# An antibody Fv against a PadR family regulator

The starting design was an antibody Fv set against a PadR family transcriptional regulator from Halomarina oriensis. None of these binders was made or tested, and all structures and outcomes were computed.

Target: MNQLTGFQRDLLWTVADIQPAIGQEIKRELEEEGYEVVTHGRFYPNMDELVSAGLVEKHVQVPDLRTNTYTLTDEGHRVLEERKRWEADRANPPAQVTAD

Starting design: VH: EVQLQESGPSLVKPSQTLSLTCSVTGDSVTYRRWSWIRKFPGNKLEYMGYIKSFGGQNYHPSLKSRISITRDTSKNQYYLQLNSVTTEDTATYYCASYLLDVWGAGTTVTVSS VL: DIVLTQSPATLSVTPGDSVSLSCRASQSVGILLHWYQQKSHESPRLLIKYASYLESGIPSRFSGSGSGTDFTLSINSVETEDFGMYFCQQSEESIFTFGGGTKLEIK

In silico complex, binder last:
């Protein structure tokens, strides 16, 4: 639960970026970022795991709507910020000069 | 609530660079994607591009060679720069959230000698 | 690019009439089709998202239908405040496109 697969991490980043968003929008974004096809059978179980882990919140806007929107929870945001710092430390060598 | 407001010049000469600012209140420029849209005379709308919540941009293919969208997180602002403008760039420019649920009031820019 | 074709270009009506505006996409956009109203000297206002979901604060006389390539915005009993431009917009691709608009004007 505290360890995300690569796909789950990409899914979490995508939610954070385009929220509030429906599953179709999130799948489209993943496919534009390099996934060939994100199937129903891959997408929804992994999204449900993120919801169960408390990283993503699923919303039904009205009782008669069938399209769920997804948003990032505070814990989801914290997990991504932690990962961002981890990646930044590796991507920015000590000798690099910033333009600003 | 989230509010967006454009600012910048109303007149730009051909071949110059158009620079606009969008001030965001009620949300952070790092929390989602933010867009620029323009409306030409004759009511044609064009989605120009966006900046992602964690950086990075995506632009309309016809504008890629001359557009830049940047941000300043400390001022909670994001910016449009459009180089080498012509009279065909005369339009009303809007900033908006990526999914276009929130729009600024718009600023009209005329490109003329 | 996904081309959105709106028809008619202009629709002249009397307040109280009911109207339908059409948007056709050059390829399927699923339900990723949204409707906006723009009155003179105002920014666009989101009316309908995801083909049929009424945005909060929009009067119930507005409704949307369709999926895939054919979409309709309906206004039941047009009011004087409804006159203006109406645009559809697709979000199937991450660089969005808009329809050319339908002008709703008083007869």
């Amino acid at each position: 639960m505290n360890q995300l697969t690569g796909f789950q991490r990409d899914l979490l980043w995508t939610v954070a970026d385009i929220q509030p968003a429906i599953g179709q929008e999130i799948k489209r974004e993943l496919e534009e970022e390099g996934y060939e096809v994100v199937t129903h059978g891959r997408f929804y179980p992994n999204m449900d795991e993120l919801v169960s882990a408390g990283l993503v919140e699923k919303h039904v806007q009205v009782p008669d709507l069938r399209t769920n929107t997804y948003t990032l929870t505070d814990e989801g945001h914290r997990v991504l910020e932690e990962r961002k710092r981890w990646e930044a430390d590796r991507a920015n060598p000590p000798a690099q000069v910033t333009a600003d | 609530e989230v509010q967006l407001q454009e600012s910048g010049p109303s007149l730009v000469k051909p071949s110059q660079t158009l620079s606009l600012t969008c001030s965001v209140t009620g949300d952070s420029v790092t929390y989602r994607r933010w867009s620029w849209i323009r409306k030409f005379p004759g009511n044609k709308l064009e989605y120009m591009g966006y900046i992602k919540s964690f950086g990075g941009q995506n632009y309309h293919p016809s504008l890629k060679s001359r557009i830049s969208i940047t941000r300043d997180t400390s001022k909670n602002q994001y910016y449009l720069q459009l180089n080498s403008v012509t009279t065909e760039d005369t339009a009303t420019y809007y900033c908006a959230s990526y999914l276009l649920d929130v729009w600024g009031a718009g600023t009209t820019v005329t490109v003329s000698s | 690019d996904i081309v959105l074709t709106q028809s008619p270009a202009t629709l002249s009506v009397t307040p109280g009439d009911s109207v339908s505006l059409s948007c056709r996409a050059s390829q399927s956009v699923g339900i990723l089709l949204h409707w906006y109203q723009q009155k003179s000297h105002e920014s666009p206002r989101l009316l309908i998202k995801y083909a049929s979901y009424l945005e909060s604060g929009i009067p119930s006389r507005f409704s949307g239908s369709g999926s895939g390539t054919d979409f309709t915005l309906s206004i039941n009993s047009v009011e004087t405040e409804d006159f203006g431009m109406y645009f559809c917009q697709q979000s199937e691709e991450s660089i969005f496109t808009f329809g050319g608009g339908t002008k709703l004007e008083i007869k």

Numbering is sequential along each chain. Binder residues carry HC (heavy chain) or LC (light chain); unprefixed residues are the target's.

HC R33 lay against I18, formed salt bridges with D17 and E29, and shared a main-chain hydrogen bond with D17. Nearby, HC S53 also bonded to D17, HC K52 paired with E33, HC F54 rested on W13, and HC Y98 on I18.

LC L32 and LC Y50 met E25, the tyrosine hydrogen-bonding to it and covering I22. LC Y53 lay over L65 and T67, while LC S91 and LC S94 hydrogen-bonded to R28 and E32, respectively.

## 1. LC 93 and 94

For binding, E to Q at LC position 93 with S to R at LC position 94 presumably left the design on par with the start. LC R94 turned the hydrogen bond with E32 into a salt bridge, while LC Q93 found no lasting contact. The charge pair may only have repaid its desolvation cost. Neither mutation was kept.

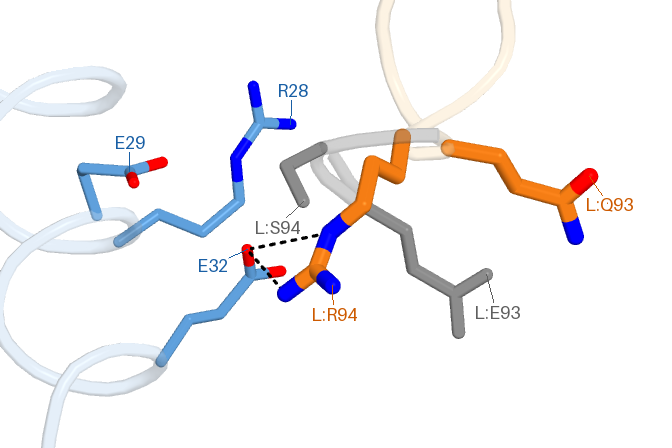
S to R at LC 94 and E to Q at LC 93 near R28, E29 and E32, with old side chains gray, new ones orange and target residues blue. Only one of the repeated predictions is pictured each time, with dashes for its possible hydrogen bonds; the text goes by what most predictions agree on, which may be fewer bonds.

## 2. HC 53; LC 31, 50 and 53

Introducing S to L at HC position 53, with I to V, Y to F and Y to V at LC positions 31, 50 and 53, gave a predicted decline in binding. The tyrosines' hydrogen bonds to E25 and T67 disappeared, as did HC R33's main-chain bond to D17. These losses may have outweighed HC L53's new packing against D17.

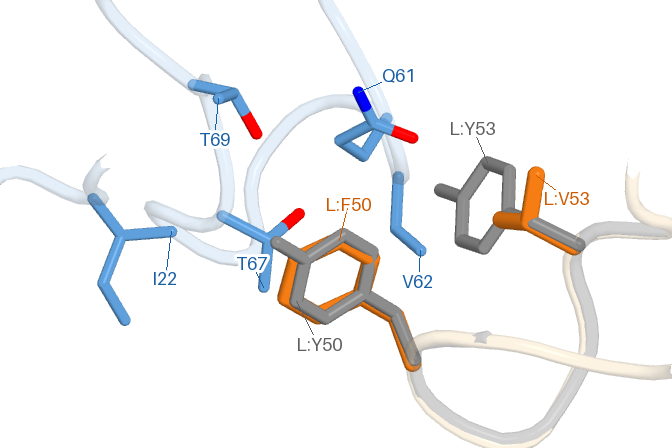
Y to F at LC 50 and Y to V at LC 53 near I22, Q61 and T67, with the old binder superposed on the new pose.

## 3. HC 32; LC 94

The mutant with R to Y at HC position 32 and S to N at LC position 94 was expected to bind less avidly than the running best. HC Y32 settled on Q19, which the arginine had only brushed, and LC N94 hydrogen-bonded to R28 and E29 as well as E32. These added contacts did not explain the decline.

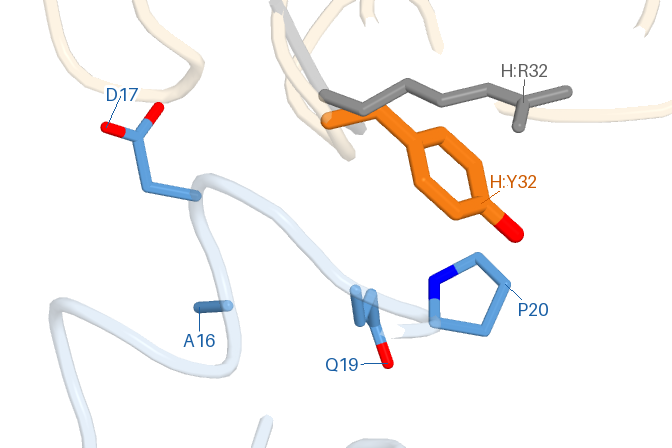
R to Y at HC 32 beside A16, D17, Q19 and P20.

## 4. HC 54; LC 50, 91 and 96

With F to W at HC position 54, plus Y to H, S to K and F to S at LC positions 50, 91 and 96, the modelled binder held the target about as firmly. LC H50 preserved the tyrosine's contacts and added a hydrogen bond to Q61, perhaps offsetting bonds lost to R28, D17 and T67. The HC 54 ring shifted from W13 to D17. The start remained the running best.

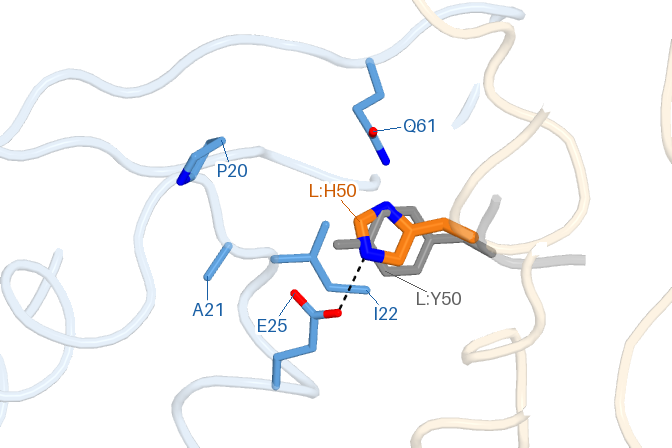
Y to H at LC 50 beside I22, E25 and Q61.

## 5. HC 31; LC 91

Y to L at HC position 31 with S to Y at LC position 91 presumably made the binder inferior to the running best. HC L31 gave up faint contacts with A16, Q19 and H77, and HC R33 lost its main-chain bond to D17. LC Y91 added packing against E25, apparently too little to compensate.

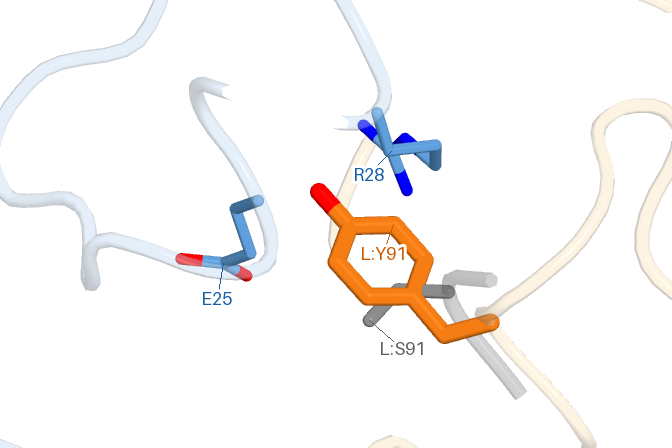
S to Y at LC 91 beside E25 and R28.

## 6. HC 32

Introducing R to W at HC position 32 brought a steep decline in predicted binding. The arginine had skimmed A16, D17, Q19 and P20. A rigid indole may not fit there, but the mutant could not be placed reliably on the target, so that remained a guess.

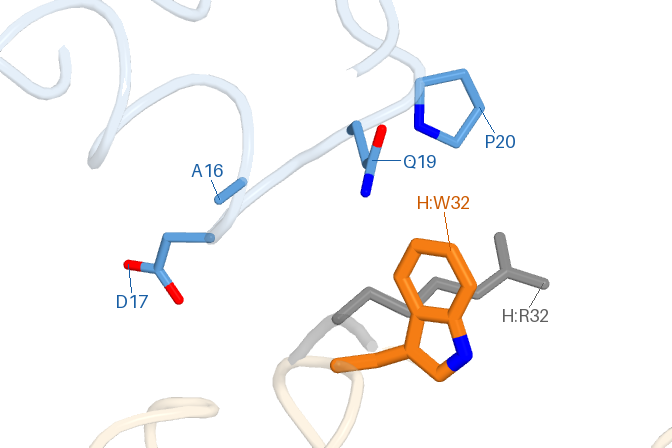
R to W at HC 32 with A16, D17, Q19 and P20.

## 7. LC 92

The mutant with E to R at LC position 92 was predicted to bind more avidly, and became the running best. Both side chains merely grazed R28, so direct contacts offered no explanation. Replacing negative charge with positive may have suited the largely acidic surface around E25, E29 and E32.

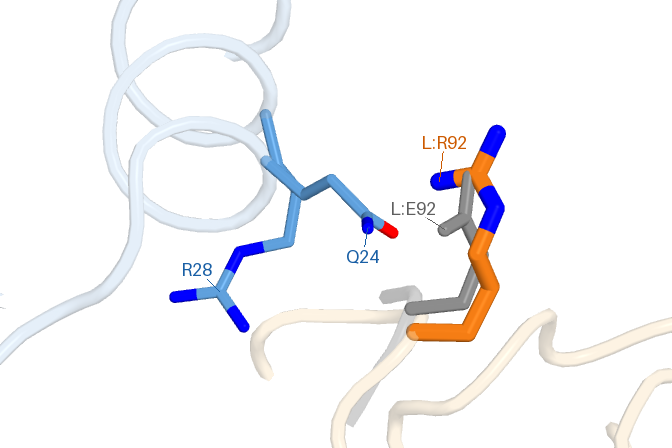
E to R at LC 92 near Q24 and R28.

## 8. HC 52 and 99; LC 92 and 94

With K to R and L to F at HC positions 52 and 99, and R to E and S to Y at LC positions 92 and 94, the modelled binder held less firmly. HC R52 added salt bridges to D17 and E29, LC E92 paired with R28, and HC F99 left P20 for I18 and E25. Against that, the previous gain was reversed, LC Y94 abandoned E32, and HC Y98 lost a hydrogen bond to R28; any of these could have been responsible.

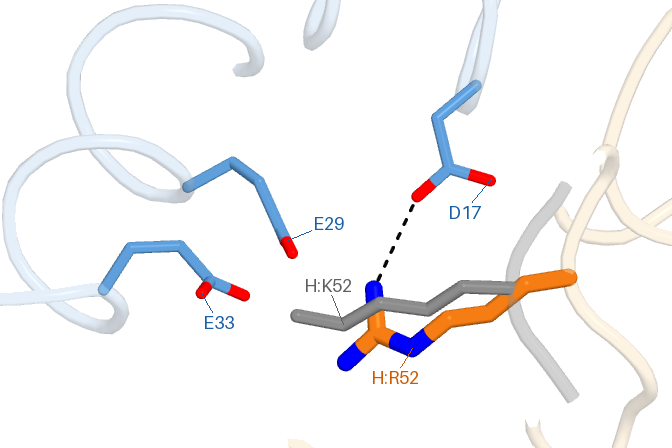
K to R at HC 52 beside D17, E29 and E33.

## 9. HC 53; LC 32

S to W at HC position 53 with L to F at LC position 32 presumably made binding far inferior to that of the running best. HC W53 spread from D17 onto W13 and A16, and LC F32 from E25 onto Q24. The bulk may have displaced neighbours, since HC K52 left D17 and HC Y98 lost its bond to R28.

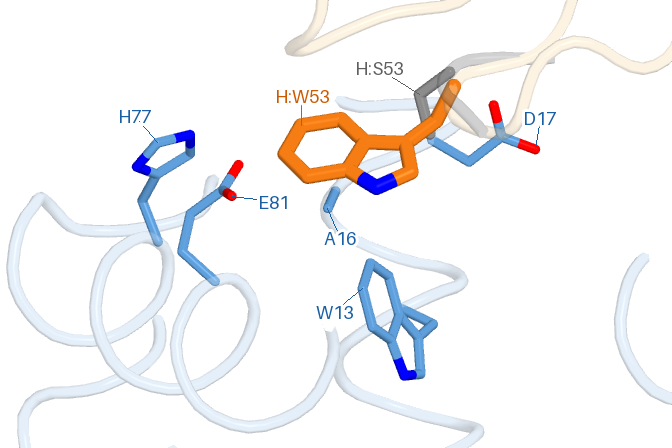
S to W at HC 53 beside W13, A16 and D17.

## 10. HC 52; LC 30

Introducing K to S at HC position 52 and G to D at LC position 30 improved predicted binding, and both were carried forward. Where glycine had made no stable contact, LC D30 formed a salt bridge with R66. HC S52 surrendered the lysine's bridge to E33, while HC F54 gained packing on D17. The new charge pair was a plausible cause, though neither mutation was tried alone.

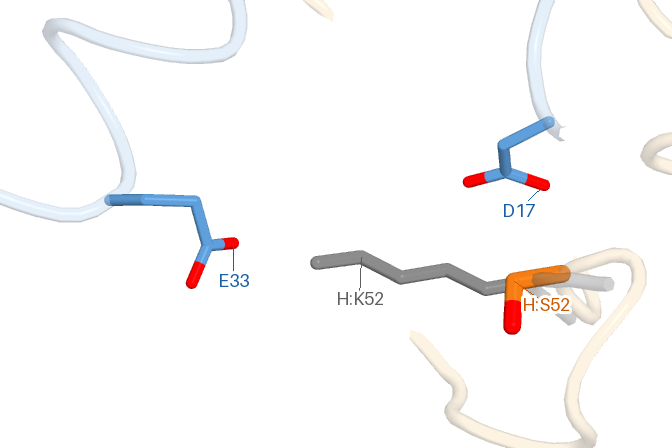
K to S at HC 52 near D17 and E33.

## 11. HC 98

The mutant with Y to W at HC position 98 was expected to bind less avidly than the running best. Tryptophan still covered I18 but lost the hydrogen bond to R28. The tyrosine hydroxyl can accept a bond from arginine and the indole nitrogen cannot, which probably explained the difference.

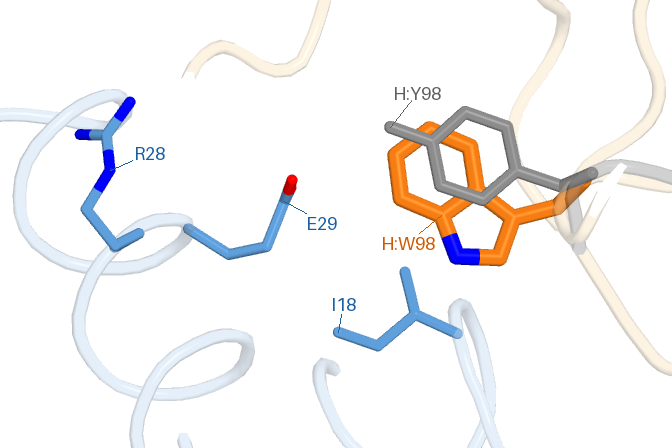
Y to W at HC 98 beside I18, R28 and E29.

## 12. LC 30 and 94

With D to Q at LC position 30 and S to Y at LC position 94, the binder's predicted hold was much less firm. Neutral LC Q30 lost the salt bridge to R66, and bulky LC Y94 lost the serine's hydrogen bonds to E32. Two light-chain loops thus gave up polar anchors together, a likely reason for so large a drop.

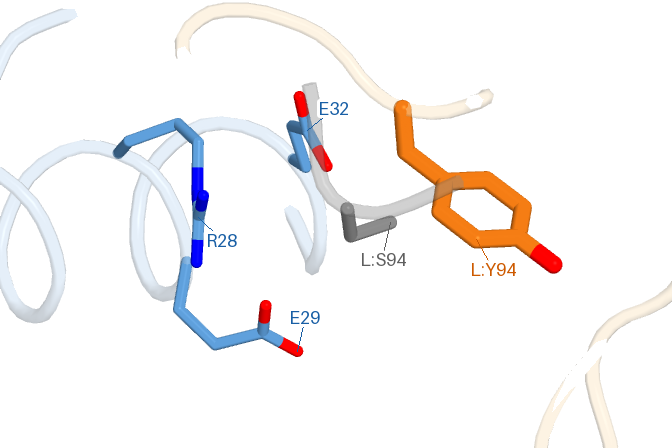
S to Y at LC 94 near R28, E29 and E32.

## 13. HC 98; LC 94

Y to E at HC position 98 with S to R at LC position 94 presumably yielded a binder inferior to the running best. HC E98 paired with R28 but no longer covered I18, and LC R94 traded hydrogen bonds to E32 for salt bridges with E29 and E33. Since LC R94 had been tolerated in the first mutant, the missing ring was the likelier cause.

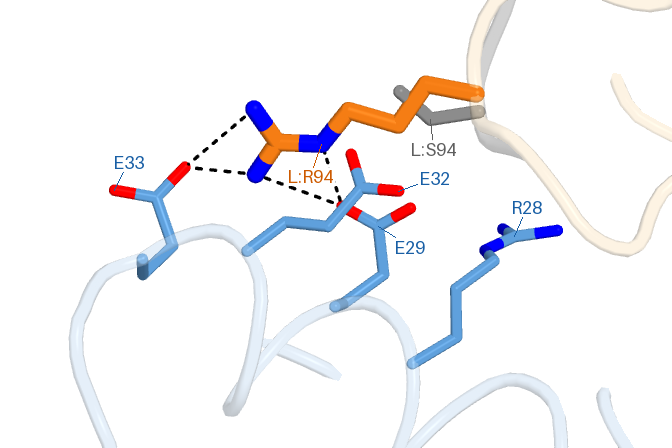
S to R at LC 94 near E29, E32 and E33.

## 14. HC 53, 54 and 99; LC 53

Introducing S to L, F to D and L to A at HC positions 53, 54 and 99, with Y to V at LC position 53, improved computed binding, and all four were kept. HC L53 retained the backbone bond to D17 and extended onto W13 and A16. The smaller HC D54, HC A99 and LC V53 still reached W13, P20 and T67, respectively, while HC R33 and HC S52 gained hydrogen bonds to D17.

Closer seating around D17 seemed the likely benefit. HC L53 and LC V53 had also appeared in the second mutant, so the accompanying residues evidently mattered.

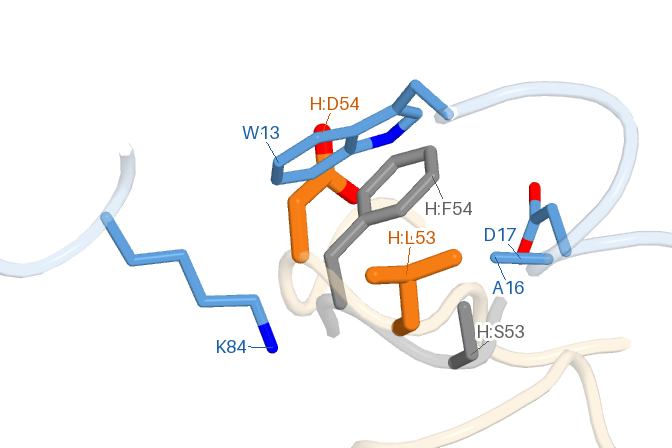
S to L at HC 53 and F to D at HC 54 near W13, A16, D17 and K84.

## 15. LC 30, 50, 94 and 96

The mutant with D to N, Y to F, S to Y and F to I at LC positions 30, 50, 94 and 96 was predicted to bind far less avidly than the running best. The first three mutations removed the salt bridge to R66 and the hydrogen bonds to E25 and E32, while LC 96 had hardly engaged the target. Packing by the new rings apparently could not replace those polar contacts.

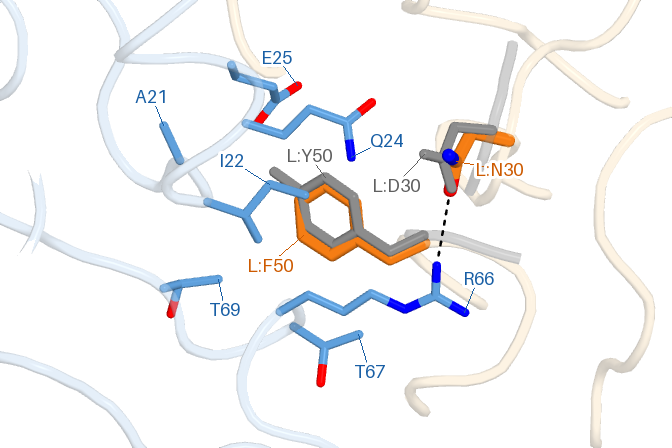
Y to F at LC 50 and D to N at LC 30 near I22, Q24, E25 and R66.

## 16. HC 32; LC 53

With R to S at HC position 32 and V to T at LC position 53, the modelled binder held the target much less firmly. HC S32 no longer reached Q19, and the more polar LC T53 only brushed T67, where valine had packed. These modest changes did not fully account for the size of the drop.

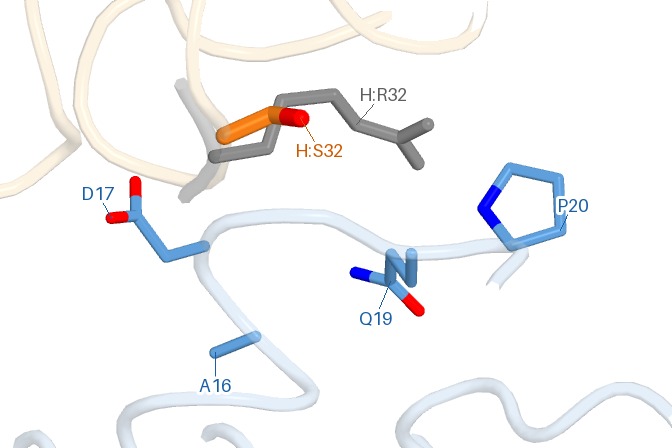
R to S at HC 32 near A16, D17, Q19 and P20.

## 17. HC 33; LC 31

R to K at HC position 33 with I to T at LC position 31 presumably left the binder far inferior to the running best. Arginine's broad guanidinium had bridged both D17 and E29, whereas lysine bridged only E29. LC T31 lost the packing on I22 and R66. The damage seemed to spread, as HC S52 released D17 and LC D30 released R66.

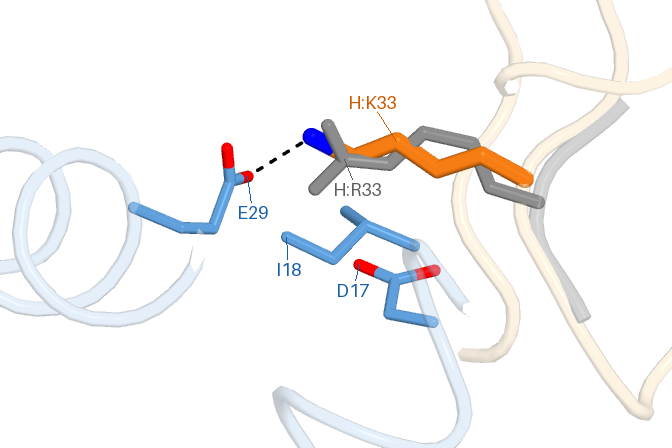
R to K at HC 33 beside D17, I18 and E29.

## 18. HC 53; LC 32

Introducing L to V at HC position 53 and L to Q at LC position 32 gave a decline in predicted binding. HC V53 kept the leucine's partners, but LC Q32 exchanged packing on I22 and Q24 for a hydrogen bond to E25. That trade may have been costly, along with hydrogen bonds lost from HC R33 to D17 and from HC Y98 to R28.

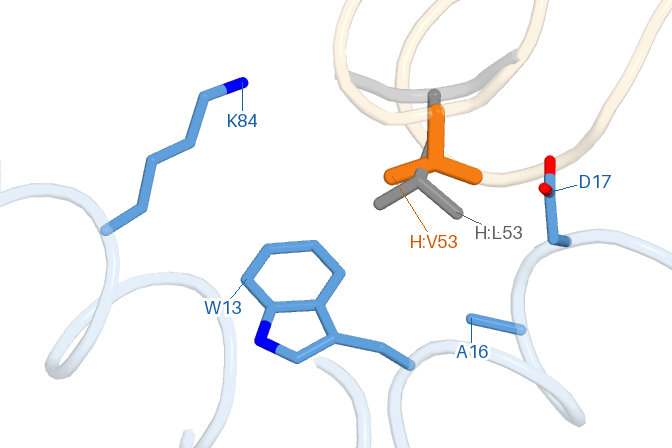
L to V at HC 53 beside W13, A16 and D17.

## The resulting design

The best design overall was mutant 14, predicted to bind far better than the start. It carried HC S52, HC L53, HC D54, HC A99, LC D30, LC V53 and LC R92.

Final design: VH: EVQLQESGPSLVKPSQTLSLTCSVTGDSVTYRRWSWIRKFPGNKLEYMGYISLDGGQNYHPSLKSRISITRDTSKNQYYLQLNSVTTEDTATYYCASYALDVWGAGTTVTVSS VL: DIVLTQSPATLSVTPGDSVSLSCRASQSVDILLHWYQQKSHESPRLLIKYASVLESGIPSRFSGSGSGTDFTLSINSVETEDFGMYFCQQSRESIFTFGGGTKLEIK

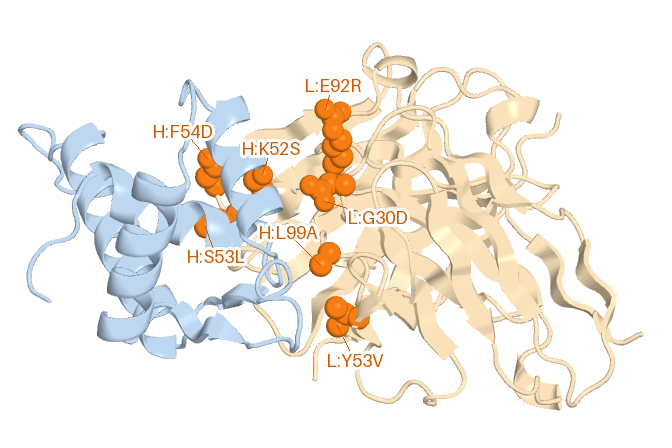
The whole final complex, with the target pale blue, the binder pale orange and side chains that differ from the start as orange spheres.

## What this target wants

On the heavy chain, the predictions favored a close fit around D17 and I18: arginine at HC 33 to bridge D17 and E29, serine at HC 52 to bond to D17, leucine at HC 53 against W13 and A16, and tyrosine at HC 98 to cover I18 while bonding to R28. Every mutant that replaced HC R32, beside Q19, fared worse.

On the light chain, they favored aspartate at LC 30 for R66, aliphatic residues at LC 31 and LC 32 over I22, a hydrogen-bonding ring at LC 50 for E25, and serine at LC 94 for E32. Arginine at LC 92 was the only gain isolated by a single mutation; most other preferences were inferred from combinations.

The predictions argued against tryptophan at HC 32, HC 53 or HC 98, tyrosine at LC 94, and neutralizing LC 30. Extra salt bridges or aromatic bulk generally did not pay when established hydrogen bonds and packing were lost with them.